The target was the organic hydroperoxide resistance transcriptional regulator from Bacteroidota, possibly a single domain of it.

Target sequence: MKDTLELDNQFCFPIYALSKKIINMYRLYLDPLDITYPQYLVLMVLWKEQQQTVGQLGEKLFLDSGTLTPLLKRMEQKEMVVRSRNIEDERIVVISLTCNLP

Starting binder sequence: GVAKEIQREFLKILKEAKEKGLSDEEIKNELKKVSDEKLSKPQKEFMNNIIDAVFEYFPFSGSESNRKFIYELLVNFAEAIVDGQLAYVIKIAQ

Backbone model:
Amino acid sequence: MKDTLELDNQFCFPIYALSKKIINMYRLYLDPLDITYPQYLVLMVLWKEQQQTVGQLGEKLFLDSGTLTPLLKRMEQKEMVVRSRNIEDERIVVISLTCNLP
Amino acid sequence: GVAKEIQREFLKILKEAKEKGLSDEEIKNELKKVSDEKLSKPQKEFMNNIIDAVFEYFPFSGSESNRKFIYELLVNFAEAIVDGQLAYVIKIAQ
Repeated sequence: MKDTLELDNQFCFPIYALSKKIINMYRLYLDPLDITYPQYLVLMVLWKEQQQTVGQLGEKLFLDSGTLTPLLKRMEQKEMVVRSRNIEDERIVVISLTCNLP
Repeated sequence: GVAKEIQREFLKILKEAKEKGLSDEEIKNELKKVSDEKLSKPQKEFMNNIIDAVFEYFPFSGSESNRKFIYELLVNFAEAIVDGQLAYVIKIAQ
């Protein structure tokens, strides 16, 4: 809940402002790779955990499916990830990295 | 390693700064000297920008909570820049 009358005195606003500034600094290094910061976070999770469902990604990144689905679709279009459906339950979408030999 | 050396020097600087009553600018300059000495050019540019941003929003003189937060954040970024995934991103972006 926001208290706009005392924004500068809020405990959370300086944290919010700092996080925005730091994320923007990542752009200096991510933009040449054509990677956005949320895409970078997805890649980091998949680098550690080879396969994740959309639900698992949302839990780890604090993102809902309405945000994740368009993000993952764009990553798939850029050939960064593969989206596949579980053969036994088509409602389960599994996300994994494309084969880019490290 | 290098990350731990940086972390130890940052802690030393922050503890002495409180005892000596150093200004935020003096503290930032001492931290940046450590960064400049121990990090590569792209690493120190990122680290020095972190130092500036942190002190902008959390002045060292403001509270003990600010001082602890500054230390924790700088320690984590030193490791990330030297040994973590951020080190890898910095390298390939060159």

All structures and binding effects described here were computed with a model, and none was measured.

The first design, Y57W/A93V, was a poorer predicted binder than the starting sequence. Tyr57, in binder helix 3, had rested against target Ala17 and Leu18, and Ala93, in helix 5, against target Tyr29. The mutant could not be placed reliably on the target, perhaps because one of the larger side chains did not fit.

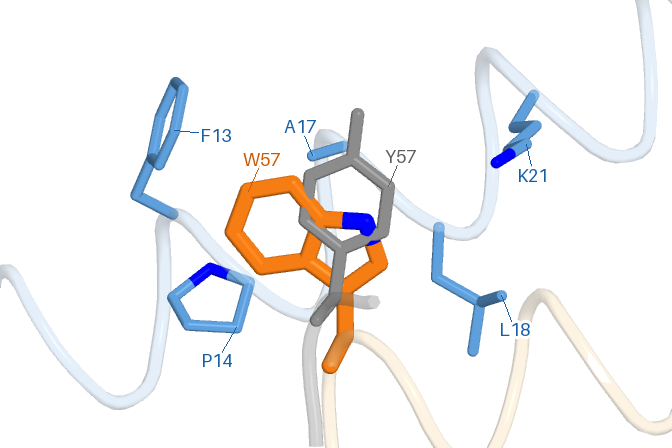
Y57W near target Pro14, Ala17, Leu18 and Lys21, with the old side chain gray, the new one orange and target residues blue. Each close-up shows one of several predicted models, with close polar atoms joined by dashes; the description keeps to bonds found in a majority of the models.

With I50L/Q85P, the modelled interaction became stronger. Leu50 in helix 3 kept contact with target Ile22 but left Met25. Pro85 in helix 5 added target Tyr40 to the Met44 and Trp47 already met by glutamine, and its nonpolar ring plausibly suited this aromatic patch. Nearby, the binder's Leu86 gained a backbone hydrogen bond to target Tyr40, Tyr88 reached target Trp47, and Val89 reached target Leu30. This design became the parent sequence.

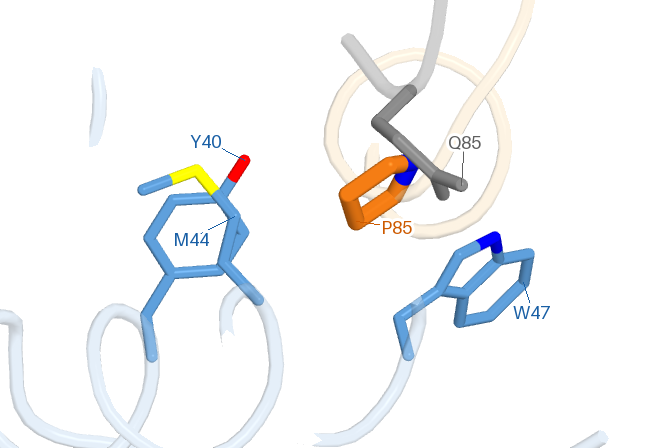
Q85P beside target Tyr40, Met44 and Trp47.

L50E/P85V was predicted to bind much more weakly. Val85 retained proline's partners, while Glu50 moved from target Ile22 to Met25, bringing a charge onto a hydrophobic surface, a likely cost. The backbone hydrogen bonds from binder Pro42 and Leu86 to target Tyr29 and Tyr40, respectively, also disappeared.

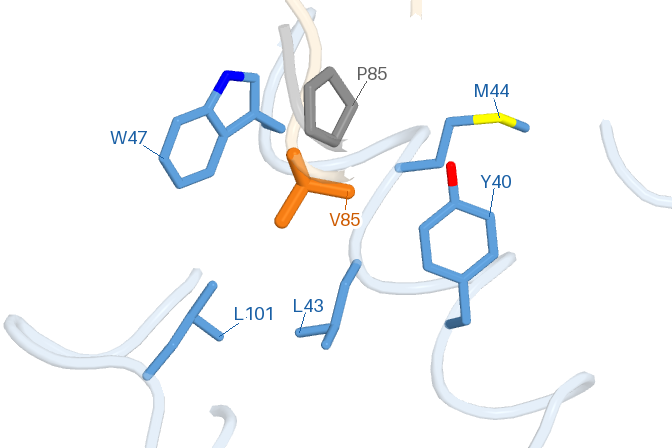
P85V among target Tyr40, Leu43, Met44, Trp47 and Leu101.

L73F/L86W underperformed the parent sequence in silico. In helix 4, Phe73 lay against target Leu18 and Ile22, where leucine had only grazed Leu18. Trp86 kept target Tyr26 and added Tyr29, but the hydrogen bonds of binder residues 42 and 86 were lost. The added bulk may have unsettled the fit around the target's tyrosines.

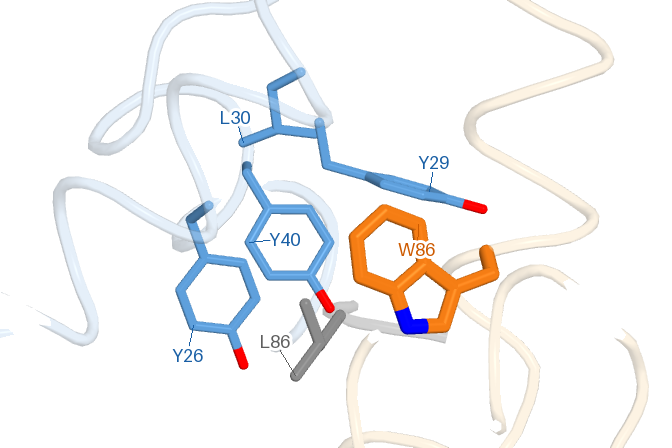
L86W near target Tyr26, Tyr29, Leu30 and Tyr40, with the old binder overlaid on the new pose.

V54M/N66T left predicted binding essentially unchanged, and the parent sequence was kept. Met54 in helix 3 brushed target Leu18 as lightly as valine had, and Thr66 in helix 4 made only a glancing new contact with target Phe11.

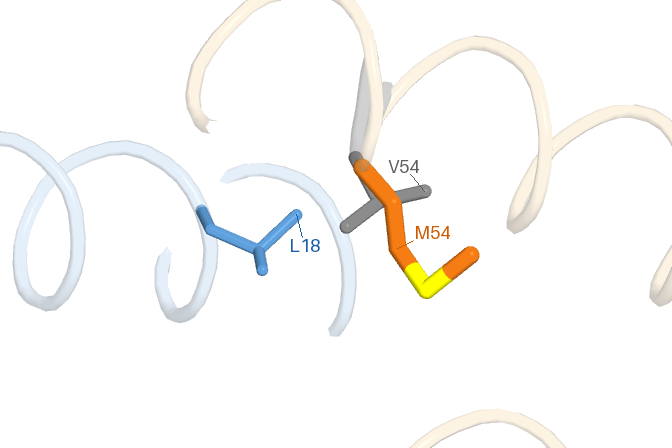
V54M next to target Leu18.

By the model, L73K/L86M was less likely to bind. Lys73 gave up the light contact with target Leu18. Met86, like tryptophan before it, met target Tyr26 and Tyr29, and the same hydrogen bonds vanished. This repetition suggested that leucine's compact, branched shape suited position 86, although position 73 had changed both times.

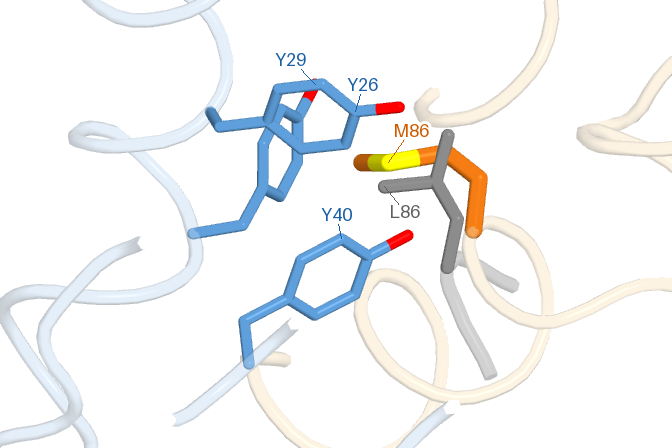
L86M with target Tyr26, Tyr29 and Tyr40.

The modelled interaction weakened with Y57H/I90K. His57 retained target Ala17 and Leu18 but not Pro14, which tyrosine reached in the parent sequence. In helix 5, Ile90 had sat against target Tyr29, whereas lysine only skimmed Tyr29 and Leu33. Both replacements were more polar and probably covered these surfaces less well. Binder Pro42 also lost its hydrogen bond.

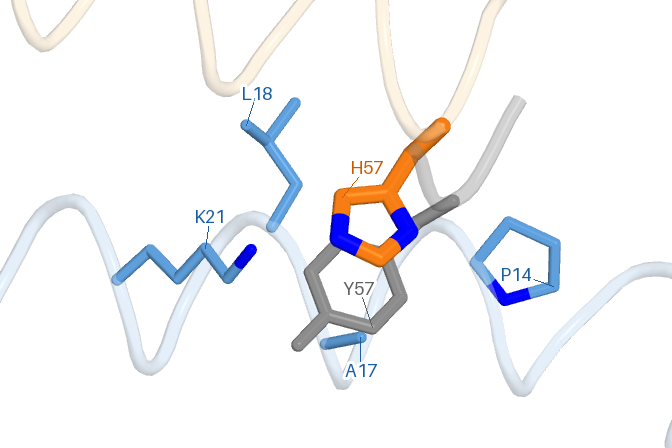
Y57H near target Pro14, Ala17, Leu18 and Lys21.

F46H/A53P was a far poorer predicted binder. In helix 3, Phe46 had spanned target Met25, Tyr26 and Tyr29, and Ala53 had adjoined target Lys21. No dependable complex emerged. Histidine offers a smaller, more polar ring, and proline tends to break a helix from within, so either could have been responsible.

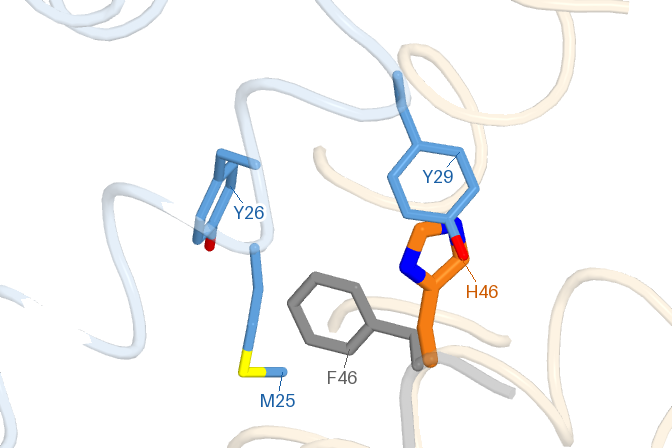
F46H overlaid on the earlier design's pose, with target Met25, Tyr26 and Tyr29.

S63L/A93S outperformed the parent sequence in silico and replaced it. Binder loop residue 63 made no lasting target contact before or after. Ser93 kept alanine's contact with target Tyr29 and added Leu33, while binder Val89 drew away from Tyr29. A small side chain seemed to fit at 93, but these modest shifts did not clearly explain the gain.

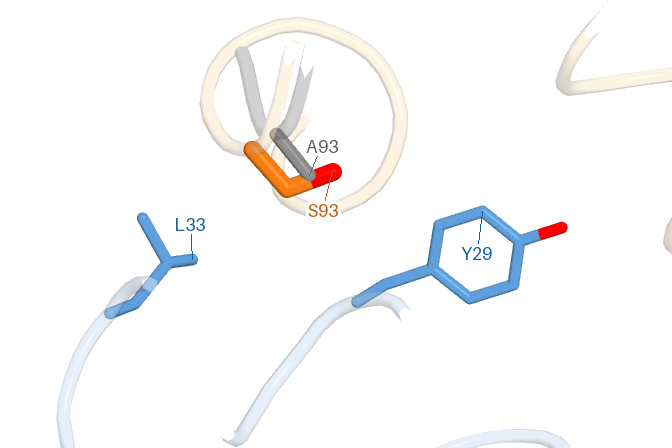
A93S beside target Tyr29 and Leu33.

F46L/Y57I was much less likely to bind, by the model, and yielded no trustworthy arrangement of the chains. Binder Phe46 had covered target Met25, Tyr26 and Tyr29, and binder Tyr57 had covered Pro14, Ala17 and Leu18. Both replacements were hydrophobic, suggesting that at least one site also needed the breadth of an aromatic ring.

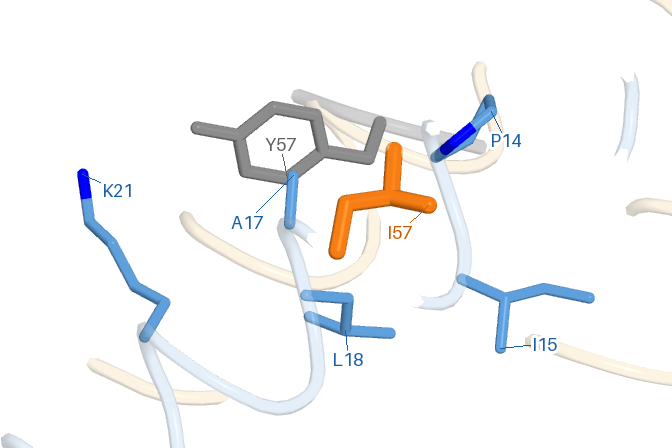
Y57I overlaid on the earlier design's pose, with target Pro14, Ile15, Ala17, Leu18 and Lys21.

Y88V/I90G also underperformed by a wide margin in silico, with its placement left uncertain. Binder Tyr88 had reached target Trp47, Leu101 and Pro102, and binder Ile90 had met Tyr29. Shortening both presumably removed much of the contact surface of helix 5, and glycine may have loosened the helix itself.

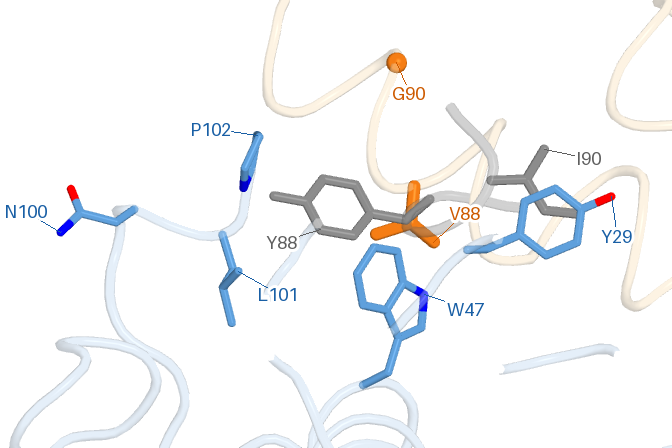
Y88V and I90G overlaid on the earlier design's pose, with target Tyr29, Trp47, Leu101 and Pro102.

N49W/F77A was predicted to bind more weakly. In helix 3, Trp49 spread beyond asparagine's partner, target Met25, to Lys21 and Ile22, but the salt bridge between binder Glu56 and target Lys21 was lost. In helix 4, Ala77 could not reach target Tyr26 as phenylalanine had. The wider contact at 49 apparently did not offset these losses.

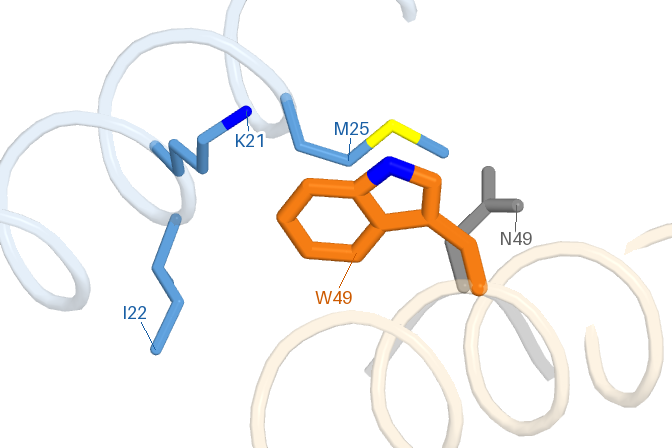
N49W beside target Lys21, Ile22 and Met25.

E45L/Y88K was about as likely to bind as the parent sequence, by the model, and was not retained. Leu45 in helix 3 settled against target Leu28, whereas glutamate had grazed Tyr29. Lys88 kept target Trp47 but released Leu101 and Pro102, the latter being picked up by binder Ile92. Either gains balanced losses, or a long side chain at 88 was sufficient.

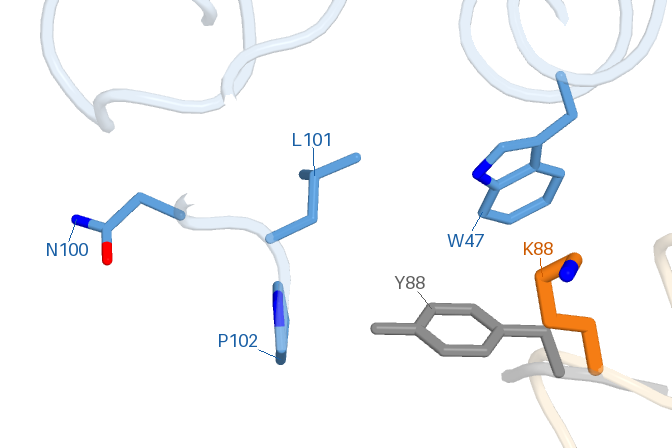
Y88K near target Trp47, Asn100, Leu101 and Pro102.

With L73K/F77L, the modelled interaction became far weaker. Neither new helix 4 residue held a stable contact, so the phenylalanine's contact with target Tyr26 and the leucine's light touch on Leu18 were both gone. Together with F77A, this pointed to a need for a large ring at 77, though lysine may also have disturbed the binder's own packing.

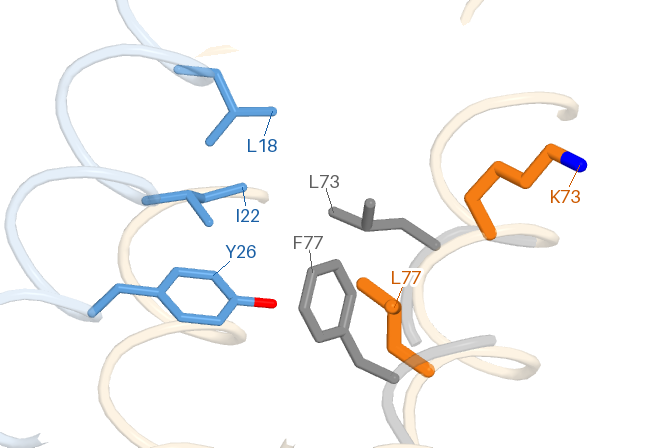
F77L and L73K with target Leu18, Ile22 and Tyr26.

Y71L/I92K was predicted to bind more tightly and became the parent sequence. Residue 71 in helix 4 stayed clear of the target. In helix 5, Lys92 lay against target Leu33 as isoleucine had, presumably using the hydrocarbon part of its side chain. Binder Tyr88 traded its packing against target Pro102 for hydrogen bonds to the backbone of Leu101 and Pro102, and binder Ser93 reached target Pro32. These neighbouring changes may have supplied the gain, which could not be assigned to either mutation alone.

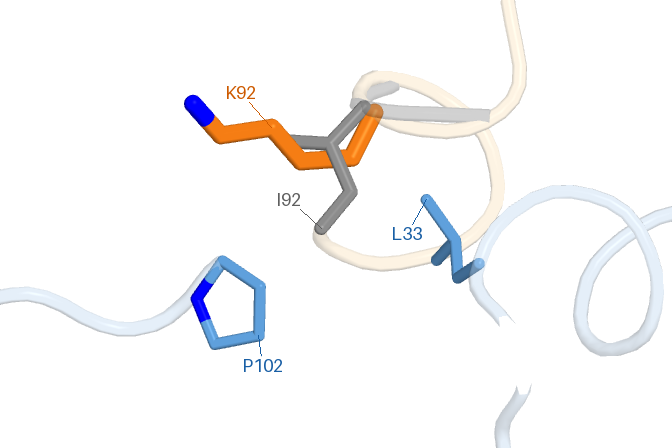
I92K near target Leu33 and Pro102.

F46V/F58W was a much poorer predicted binder, and the model found no convincing way to dock it. Valine was probably too short to replace Phe46 across target Met25, Tyr26 and Tyr29. Tryptophan may also have crowded the site where Phe58, in a binder loop, had nestled against target Pro14, Ile15 and Leu18.

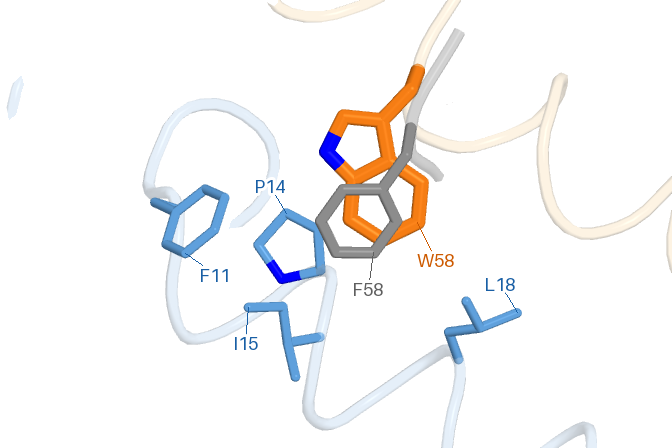
F58W near target Phe11, Pro14, Ile15 and Leu18.

L50I/V75K performed on a par with the parent sequence in silico and was not adopted. Ile50 kept target Ile22 and regained Met25, while residue 75 in helix 4 remained off the interface. Either leucine or isoleucine thus appeared acceptable at 50, hinting that the earlier gain from I50L/Q85P owed more to the proline.

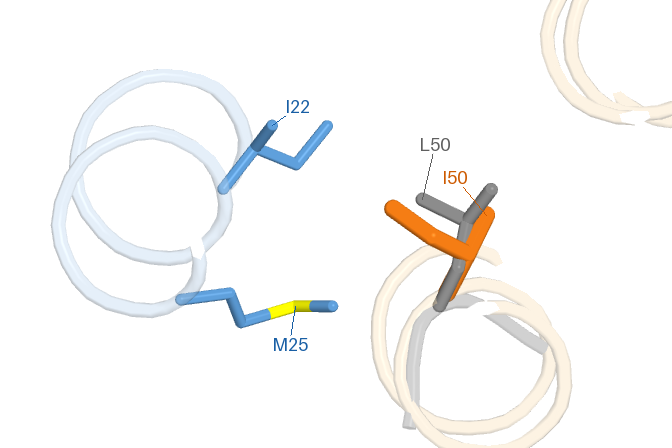
L50I beside target Ile22 and Met25.

I90K/K92Q was predicted to bind far more weakly. Lys90 left target Tyr29 for Leu33, and Gln92 left Leu33 for Leu101. Binder Pro42 lost its hydrogen bond, and binder Pro85 and Leu86 lost their packing against target Tyr40 and Tyr26, respectively. As with the earlier mutations at 90, removing isoleucine from Tyr29 may have unseated helix 5.

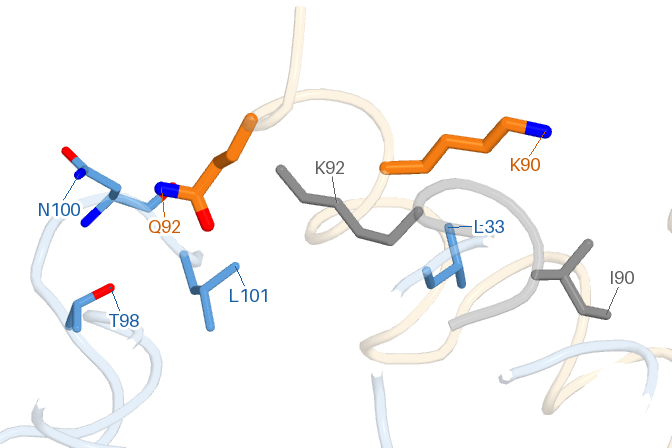
K92Q and I90K near target Leu33, Thr98, Asn100 and Leu101, with the old binder overlaid on the new pose.

F46N/A53V was far less likely to bind, by the model. The binder shifted, leaving Asn46 only grazing target Tyr29 and Leu33. Val53 met target Met25, Leu28 and Tyr29, away from Leu18 and Lys21, which alanine had brushed. A small polar residue probably could not hold helix 3 in place as Phe46 had.

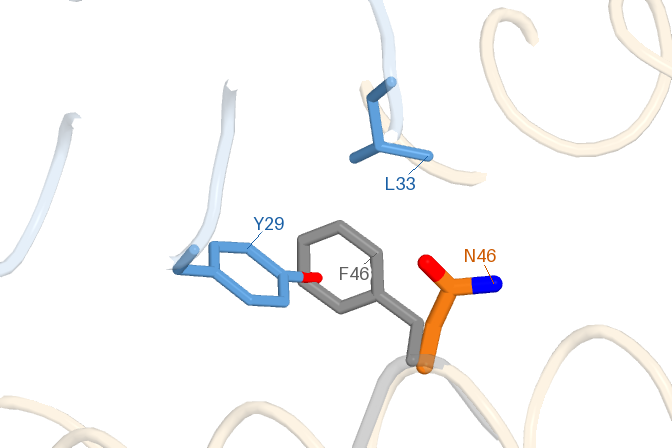
F46N near target Tyr29 and Leu33, with the old binder overlaid on the new pose.

The best design overall therefore carried I50L/S63L/Y71L/Q85P/I92K/A93S. It was a far better predicted binder than the starting sequence, and its interface was modelled with confidence.

Final binder sequence: GVAKEIQREFLKILKEAKEKGLSDEEIKNELKKVSDEKLSKPQKEFMNNLIDAVFEYFPFSGLESNRKFILELLVNFAEAIVDGPLAYVIKKSQ

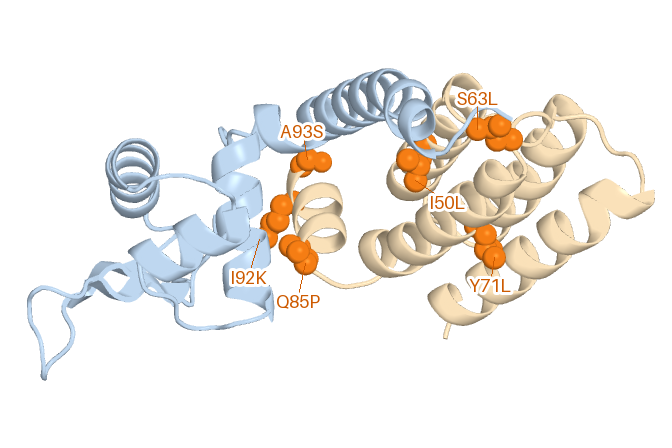
The final complex, with the target pale blue, the binder pale orange and side chains that differ from the start as orange spheres.

For this target, the predictions favored broad hydrophobic coverage, with the caveat that mutations were always tested in pairs. Aromatic binder residues appeared central: Phe46 against target Met25, Tyr26 and Tyr29, Tyr57 and Phe58 around target Pro14 and Leu18, and Phe77 against target Tyr26. Position 50 accepted leucine or isoleucine against target Ile22.

In helix 5, the model favored Pro85 against target Tyr40, Met44 and Trp47, Leu86 against Tyr26, and Ile90 against Tyr29. Long side chains suited binder positions 88 and 92, beside target Trp47 and Leu33 respectively, and serine suited 93. Predicted binding fell in designs that replaced any of those central aromatic residues, put a charge at 50, 73 or 90, or lost the hydrogen bond between the backbone of binder Pro42 and target Tyr29, even when new contacts formed elsewhere.